# A minibinder for an ACT domain-containing protein

Our target was an ACT domain-containing protein from Rhodospirillales, possibly a single domain of it: MTRPLPACATVYCFSILAEAEPGVMPRVLQLFAKRGLVPTRWHSDVTGQGGRELSIDVQVNGLDVAAGDYIARCLRQVFQVETVLTSQKHVGQQHQVQRQR

We began with this 71-residue minibinder: QKARLTIEFSGDDGEGDPVPSDSKVIAKMTDDNGDTLEYEFDKSLDRREIFEALFEVFEIFWKLLLRLRRR

Predicted starting complex, target first:
């Protein structure tokens, strides 16, 4: 009762800004693929002058903070990735956490 | 905005939980004219097959973008 449930359902969100080049999205996806993490949502926009800017928003369920932060560090090393921002959405855990105040 | 790709594993409610057995994976591509192309993934795909299909969708998306850049 005093511990949080292990089904701490964190949706980890990655917001990635990159150059719009053909290899970027495959290299980003490969980081998730090699860990067996199927994105629950992938959203990419190609924008900017001449279609040269790429934004990628990826959501993944089941990541804890340490794993998500590690992936973000790996993403920042991907060629042509410029910026990686992370955020978290807590699904289901909010109902259980309120019982522990 | 020149092109947009959206892929969602939402089932009926879209709340972000793991994909239910009846959920569909749909890739939606929109160009700068607002025309859309949808690609529906077979729900029987295993995880490796899903990744292979995602890589293929990315190739389709980049071919669209490259065509738009030539204009």
């Amino acid at each position: 009762m005093t511990r949080p449930l292990p089904a701490c359902a964190t949706v980890y969100c990655f917001s990635i800004l990159a150059e719009a080049e053909p290899g970027v999205m495959p290299r980003v996806l490969q980081l998730f693929a090699k860990r067996g993490l199927v994105p629950t949502r992938w959203h990419s926009d190609v924008t900017g002058q001449g279609g040269r800017e790429l934004s990628i928003d990826v959501q993944v369920n089941g990541l804890d903070v340490a794993a998500g932060d590690y992936i973000a560090r790996c993403l920042r090393q991907v060629f042509q990735v410029e910026t990686v921002l992370t955020s978290q959405k807590h699904v289901g855990q909010q109902h259980q956490v309120q019982r522990q105040r | 905005q020149k092109a947009r790709l959206t892929i969602e594993f939402s089932g009926d409610d879209g709340e972000g939980d793991p994909v239910p057995s009846d959920s569909k994976v749909i890739a939606k591509m929109t160009d700068d004219n607002g025309d859309t192309l949808e690609y529906e993934f077979d729900k029987s795909l295993d995880r490796r097959e899903i990744f292979e299909a995602l890589f293929e969708v990315f190739e389709i998306f980049w071919k669209l973008l490259l065509r738009l850049r030539r204009r």

The site combined a strand of the target, running from Thr40 to Thr47, with a neighboring helical surface bearing Met25, Pro26, Leu29, Phe32 and Ala33. The binder's first strand paired with that target strand through backbone hydrogen bonds, while its helix laid Phe51, Phe55, Phe58, Phe61 and Trp62 across the site.

Every structure and binding outcome here came from computation, and none was measured. At each step, a script made one change to the working design, meaning the best design up to that point.

## 1. I7L

Once I7L was in the sequence, predicted affinity was far lower. Binder Ile7 had rested against target Trp42 and hydrogen-bonded to its backbone, but the variant could not be placed on the target with confidence. Isoleucine branches right beside the backbone and favors strands more than leucine does, which may have mattered. We kept Ile7.

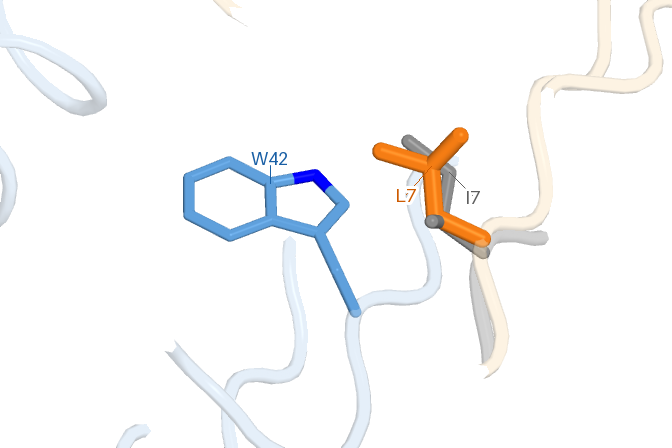
I7L is shown beside target Trp42, with the old side chain gray, the new one orange and the target blue. Dashes in these pictures mark polar contacts in a single prediction; the text follows the consensus of the predictions, so the two can differ.

## 2. L66E

In terms of predicted binding, L66E made the binder superior to the working design. Neither residue at this helix position touched the target consistently, so contacts did not explain the gain. Perhaps a charged side chain suited an exposed spot better than a greasy one. Glu66 was carried forward.

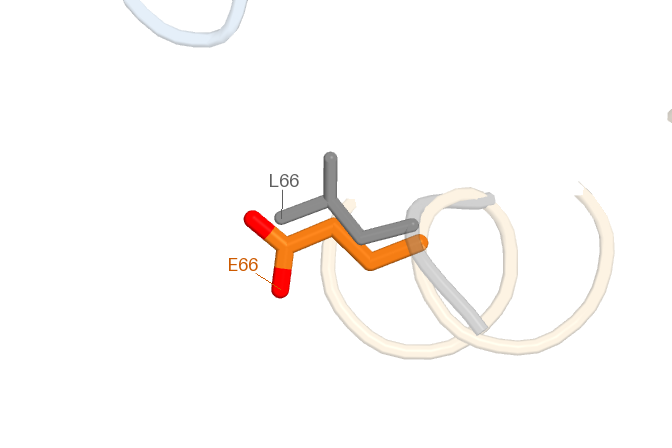
L66E is shown with no target residue near enough to draw.

## 3. T6S

As a result of T6S, modelled affinity roughly held. Binder Thr6 had made a hydrogen bond to target His43, whereas serine only grazed His43 and Trp42. That bond apparently contributed little, but there was no gain either, and Thr6 stayed.

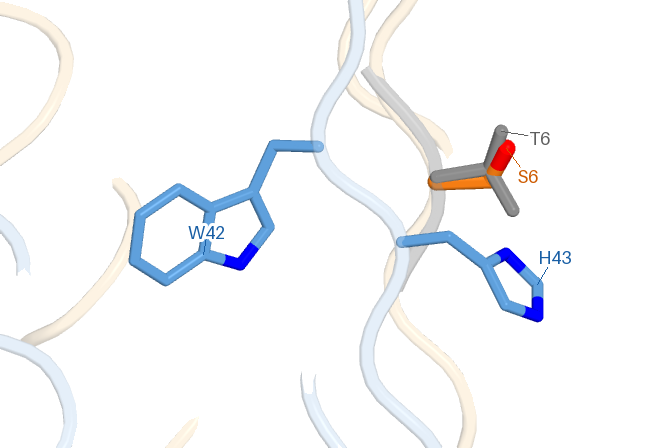
T6S is shown with target Trp42 and His43.

## 4. Q1N

As long as Q1N was included, the binder was expected to underperform the working design. Glutamine at the binder's tip had brushed target Asp45, Val46 and Thr47, and the shorter asparagine brushed Val46 and Gly51. Such faint contacts offered no clear explanation. We kept Gln1.

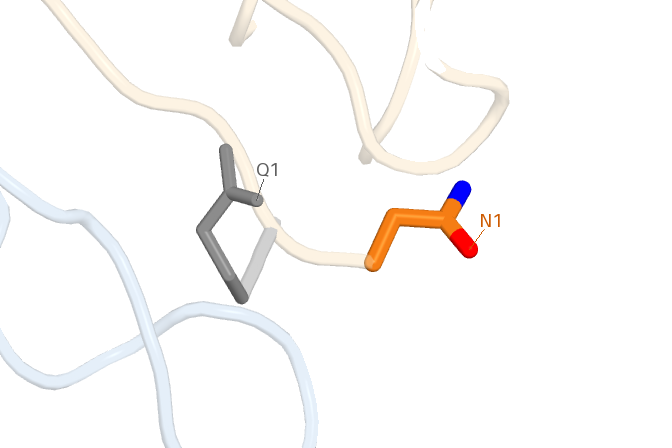
Q1N is shown with the old binder laid onto the new pose and no target residue in drawing range.

## 5. A3E

The model said A3E greatly weakened the interface. Binder Ala3 had paired with target Val46 through the backbone, and with glutamate no reliable binding arrangement emerged. A long, charged side chain was plausibly hard to accommodate where the strands met. Ala3 remained.

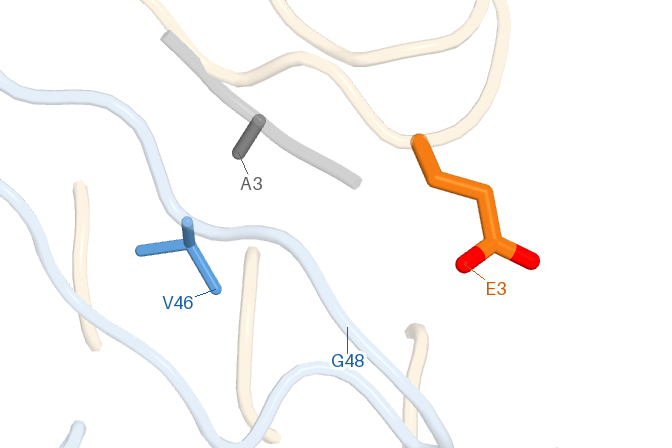
The A3E variant is laid onto the earlier design's pose, with target Val46 and Gly48.

## 6. L5V

With L5V in the sequence, computed affinity was much lower. Binder Leu5 had shared a backbone hydrogen bond with target Ser44, while the variant's placement was uncertain. Valine generally suits strands, so my guess is that its shorter side chain left a gap in the surrounding packing. We kept Leu5.

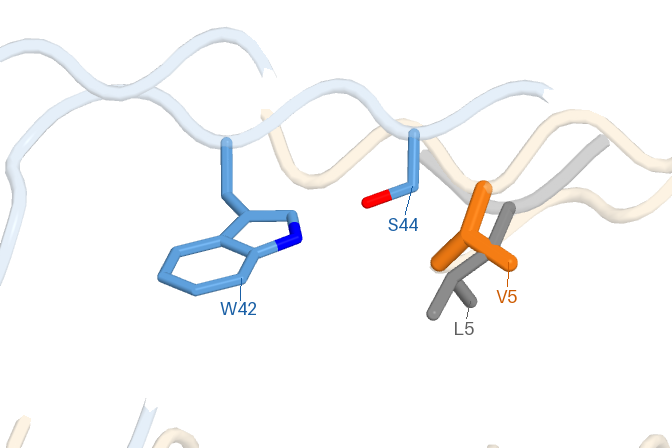
L5V is shown with target Trp42 and Ser44.

## 7. K2R

As far as predicted binding went, K2R left the binder inferior to the working design. Binder Lys2 had hydrogen-bonded to the backbone of target Val46 and leaned on Val46 and Gly51. Arginine only skimmed Val46 and Thr47, although binder Phe55 picked up target Gln30. The positive charge was preserved, so the bulkier tip may have loosened this end of the strand. Lys2 stayed.

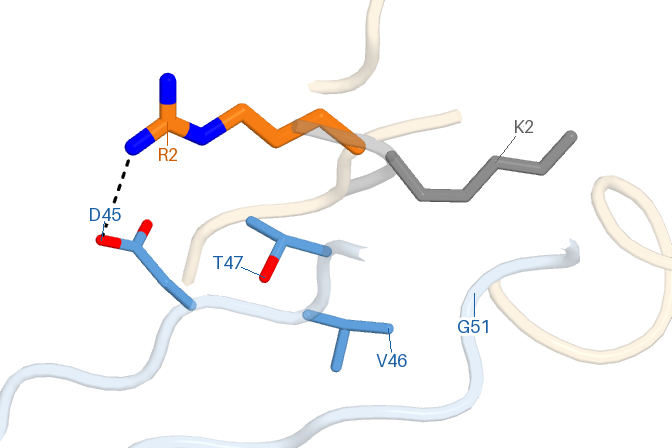
K2R is shown with target Asp45, Val46, Thr47 and Gly51.

## 8. A3V

Following A3V, expected affinity was about the same. Yet the binder had moved. Where Ala3 had paired with target Val46, Val3 paired with Gly48 and lay against Gly50 and Gly51. Binder Leu5 traded its backbone partner from Ser44 to Val46, and binder Gln1 paired with Gly50. Binder Arg4 reached target Thr47, while both Arg4 and Thr6 lost target His43.

In effect, the strand had slid by two residues. A similar outcome can therefore hide a different interface. We retained Ala3.

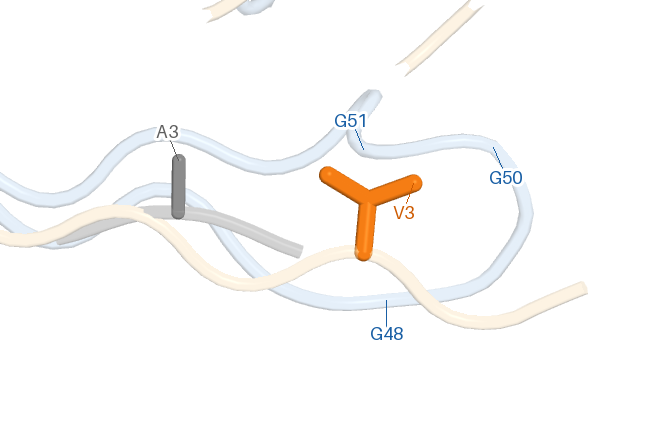
A3V is shown with target Gly48, Gly50 and Gly51, the old binder laid onto the new pose.

## 9. F9H

While it carried F9H, the binder was predicted to trail the working design. Binder Phe9 had covered target Val38, Pro39 and Thr40, with a backbone hydrogen bond to Thr40. Histidine touched only Thr40 and lost that bond, and a new contact between binder Phe55 and target Gln30 did not make up for it. A polar ring probably suited this largely nonpolar patch poorly. The change was dropped.

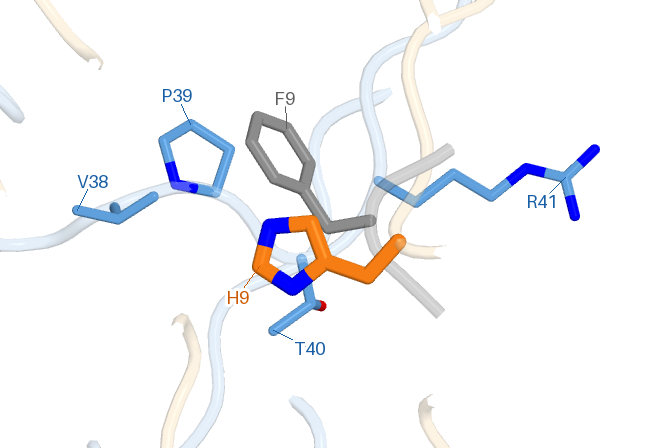
F9H is shown with target Val38, Pro39, Thr40 and Arg41.

## 10. R4H

According to the model, R4H weakened the interface. Binder Arg4 had lain along target His43 and Asp45, forming a salt bridge with the aspartate. Histidine still touched Asp45 and hydrogen-bonded to it, but lost the salt bridge and His43. Elsewhere, binder Arg47 gained a hydrogen bond to the backbone of target Gly36. Being shorter and mostly neutral, histidine was likely a poorer partner for the acid. We kept Arg4.

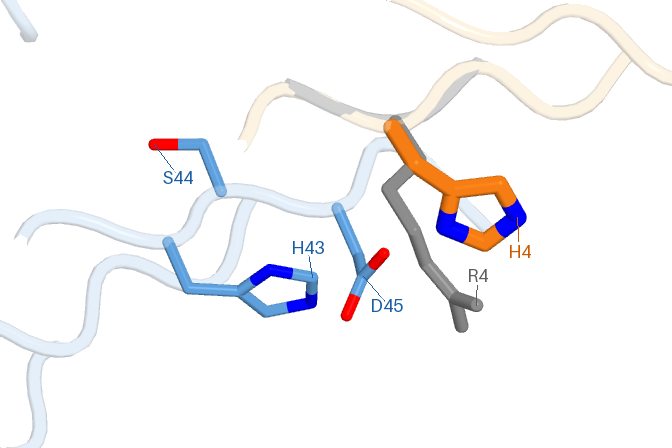
R4H is shown with target His43, Ser44 and Asp45.

## 11. F51G

Once F51G was introduced, predicted affinity was lower. From the binder's helix, Phe51 had spread over target Leu29, Phe32, Ala33, Leu37, Val38 and Pro39. Glycine scarcely reached Leu29, though binder Phe55 gained target Gln30. Removing the ring presumably uncovered this hydrophobic patch, and glycine also tends to destabilize helices. Phe51 stayed.

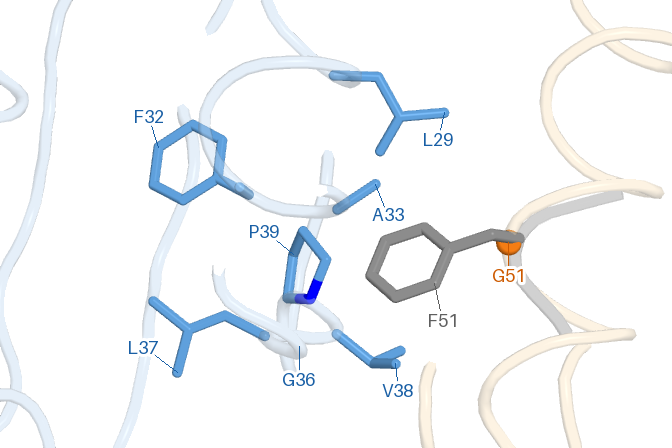
F51G is shown with target Leu29, Phe32, Ala33, Gly36, Leu37, Val38 and Pro39.

## 12. Q1H

In terms of modelled binding, Q1H put the binder on par with the working design. Histidine brushed target Asp45, Val46 and Thr47, just as glutamine had. The binder's tip thus allowed some variety, even though asparagine had fared worse. Gln1 remained.

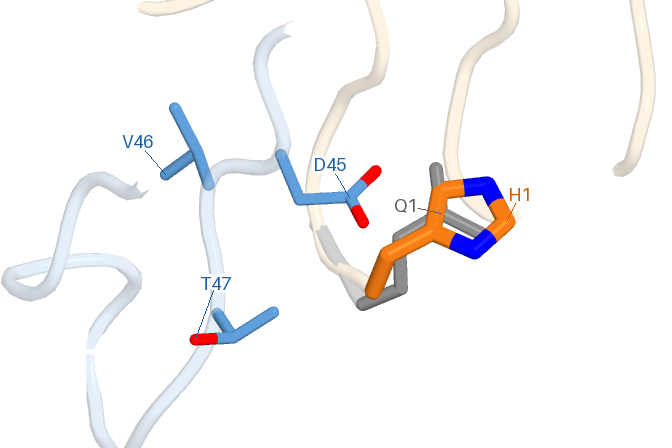
Q1H is shown with target Asp45, Val46 and Thr47.

## 13. L5M

As a result of L5M, computed affinity decreased. Methionine preserved the backbone bond that binder Leu5 had made with target Ser44, and added packing against Met25 and Ser44. Binder Phe51 and Phe55 also gained target Gly36 and Gln30, respectively. Those additions did not explain a decline, though the flexible chain may have fitted less neatly than leucine. We kept Leu5.

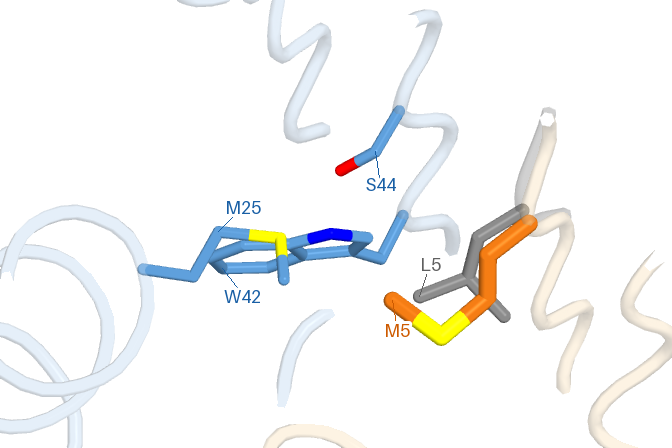
L5M is shown with target Met25, Trp42 and Ser44.

## 14. L5F

As long as L5F was present, the binder was expected to fall far behind the working design. Phenylalanine kept leucine's backbone bond to target Ser44 and pressed against Met25, Trp42 and Ser44, while binder Arg47 gained a hydrogen bond to the backbone of target Gly36. Again, extra contact brought no benefit. With valine, methionine and phenylalanine all faring worse, I infer that this position needed leucine's particular size and shape. Leu5 stayed.

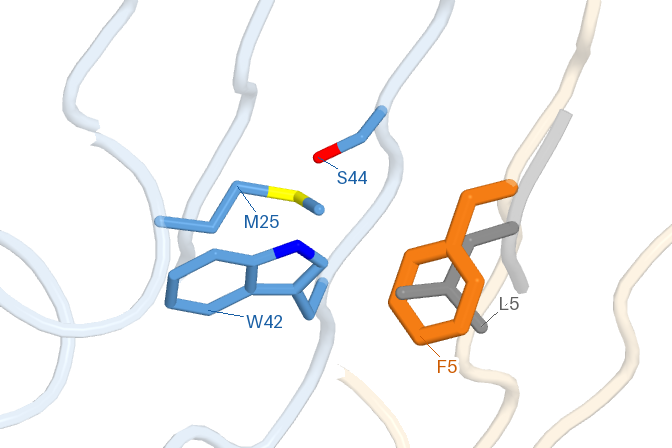
L5F is shown with target Met25, Trp42 and Ser44.

## 15. F9V

The model said F9V strengthened the interface. Valine gave up the ring's contact with target Val38 but kept Pro39, Thr40 and the backbone bond to Thr40. Meanwhile, helix residues of the binder gained contacts, Ile50 with target Val38 and Leu54 with Pro39.

The smaller side chain may have let the helix settle closer. Unlike histidine, valine was also nonpolar and well suited to a strand. Val9 joined Glu66 in the working design.

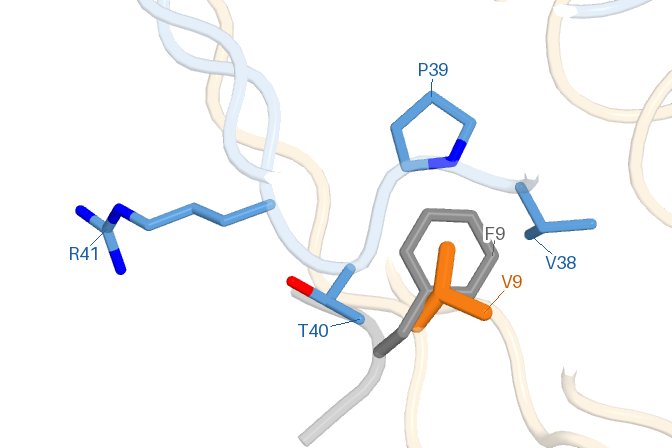
F9V is shown with target Val38, Pro39, Thr40 and Arg41.

## 16. I7L

With I7L in the sequence, now alongside Val9 and Glu66, predicted affinity was lower. This time leucine kept both the packing and the backbone bond that Ile7 had with target Trp42, and binder Val9 gained target Val38. The contacts did not account for the loss, but isoleucine had now been preferred in both backgrounds, consistent with a role for its branching. We kept it.

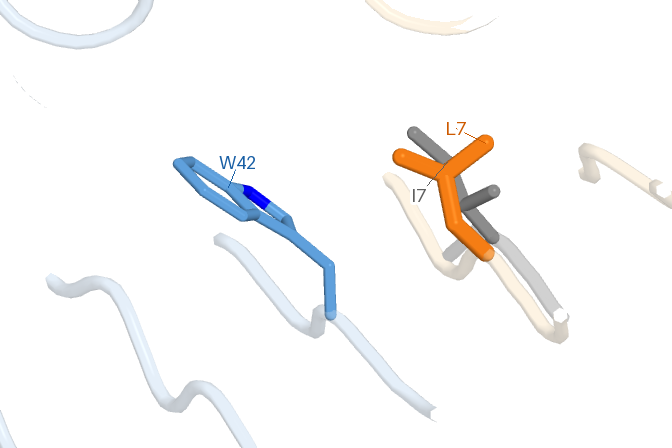
I7L is shown with target Trp42.

## 17. S10E

For predicted binding, S10E left the binder level with the working design. Neither serine nor glutamate made lasting contact with the target from this strand position, so the added charge apparently had little to act on. Ser10 remained.

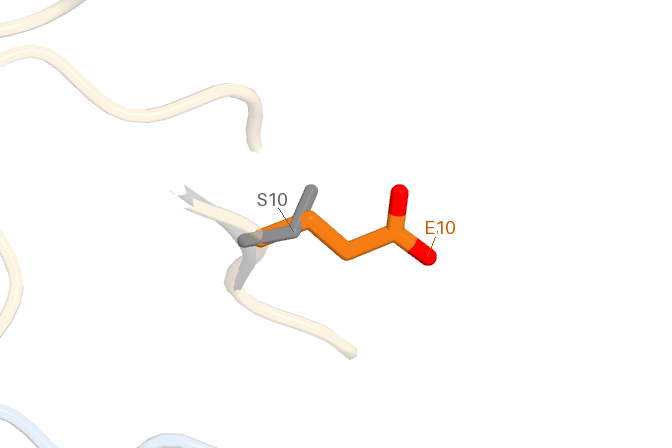
S10E is shown with no target residue close enough to appear.

## 18. R69L

After R69L, modelled affinity held about steady. Near the end of the binder's helix, Arg69 had hydrogen-bonded to the backbones of target Ala20 and Gly51. Leucine simply rested against Gly51, a contact that binder Lys2 lost, while binder Trp62 gained target Met25. The new packing may have offset the missing hydrogen bonds. Arg69 stayed.

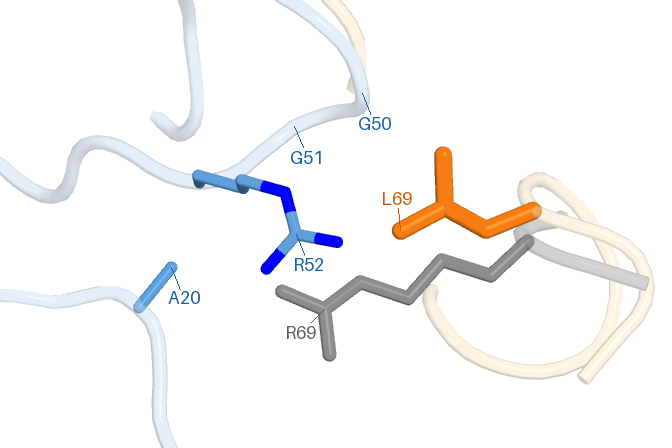
R69L is shown with target Ala20, Gly50, Gly51 and Arg52.

## 19. E8N

With E8N included, the binder was expected to track the working design closely. The salt bridge from binder Glu8 to target Arg41 became a hydrogen bond from asparagine. A neutral polar partner seemed sufficient here, but it offered no advantage, and we kept Glu8.

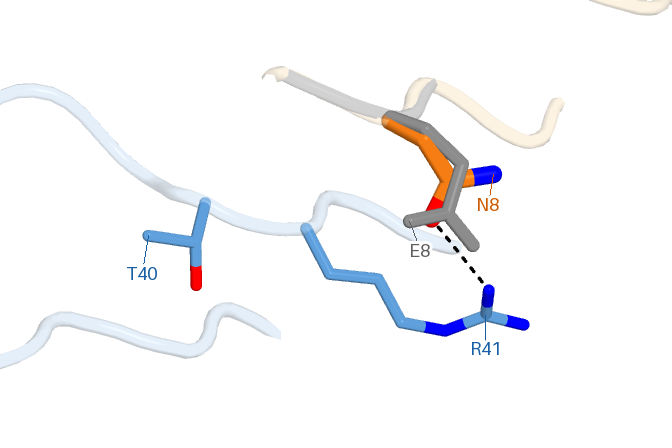
E8N is shown with target Thr40 and Arg41.

## What this target wanted

The best design carried L66E and F9V, and was predicted to bind far better than the start, with a confidently modelled interface: QKARLTIEVSGDDGEGDPVPSDSKVIAKMTDDNGDTLEYEFDKSLDRREIFEALFEVFEIFWKLLERLRRR

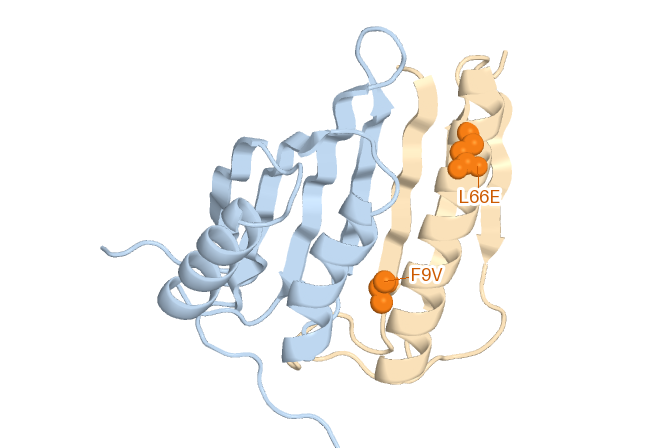
The final complex is shown with the target pale blue, the binder pale orange and the side chains changed from the start as orange spheres.

The predictions favored a binder strand paired with the target from Thr40 to Val46, with closely fitted nonpolar side chains: a small Ala3, Leu5, a branched Ile7 and a compact Val9. Among the strand's charged residues, they favored Lys2 near target Val46 and Arg4 opposite target Asp45. Binder positions 6, 8 and 10 accepted the polar alternatives tried.

On the binder's helix, the predictions favored a large hydrophobic residue at position 51, and glutamate over leucine at position 66, which made no steady target contact. Position 69 took arginine or leucine. Binder Ile50, Leu54, Phe55, Phe58, Phe61, Trp62 and Leu65 supplied further nonpolar packing, though none was varied.

The predictions argued against glutamate at binder position 3, resizing Leu5, leucine at 7, histidine at 4 or 9, and glycine at 51, as well as the seemingly mild Q1N and K2R. Along the strand, they favored the fit of a side chain over how much of the target it touched.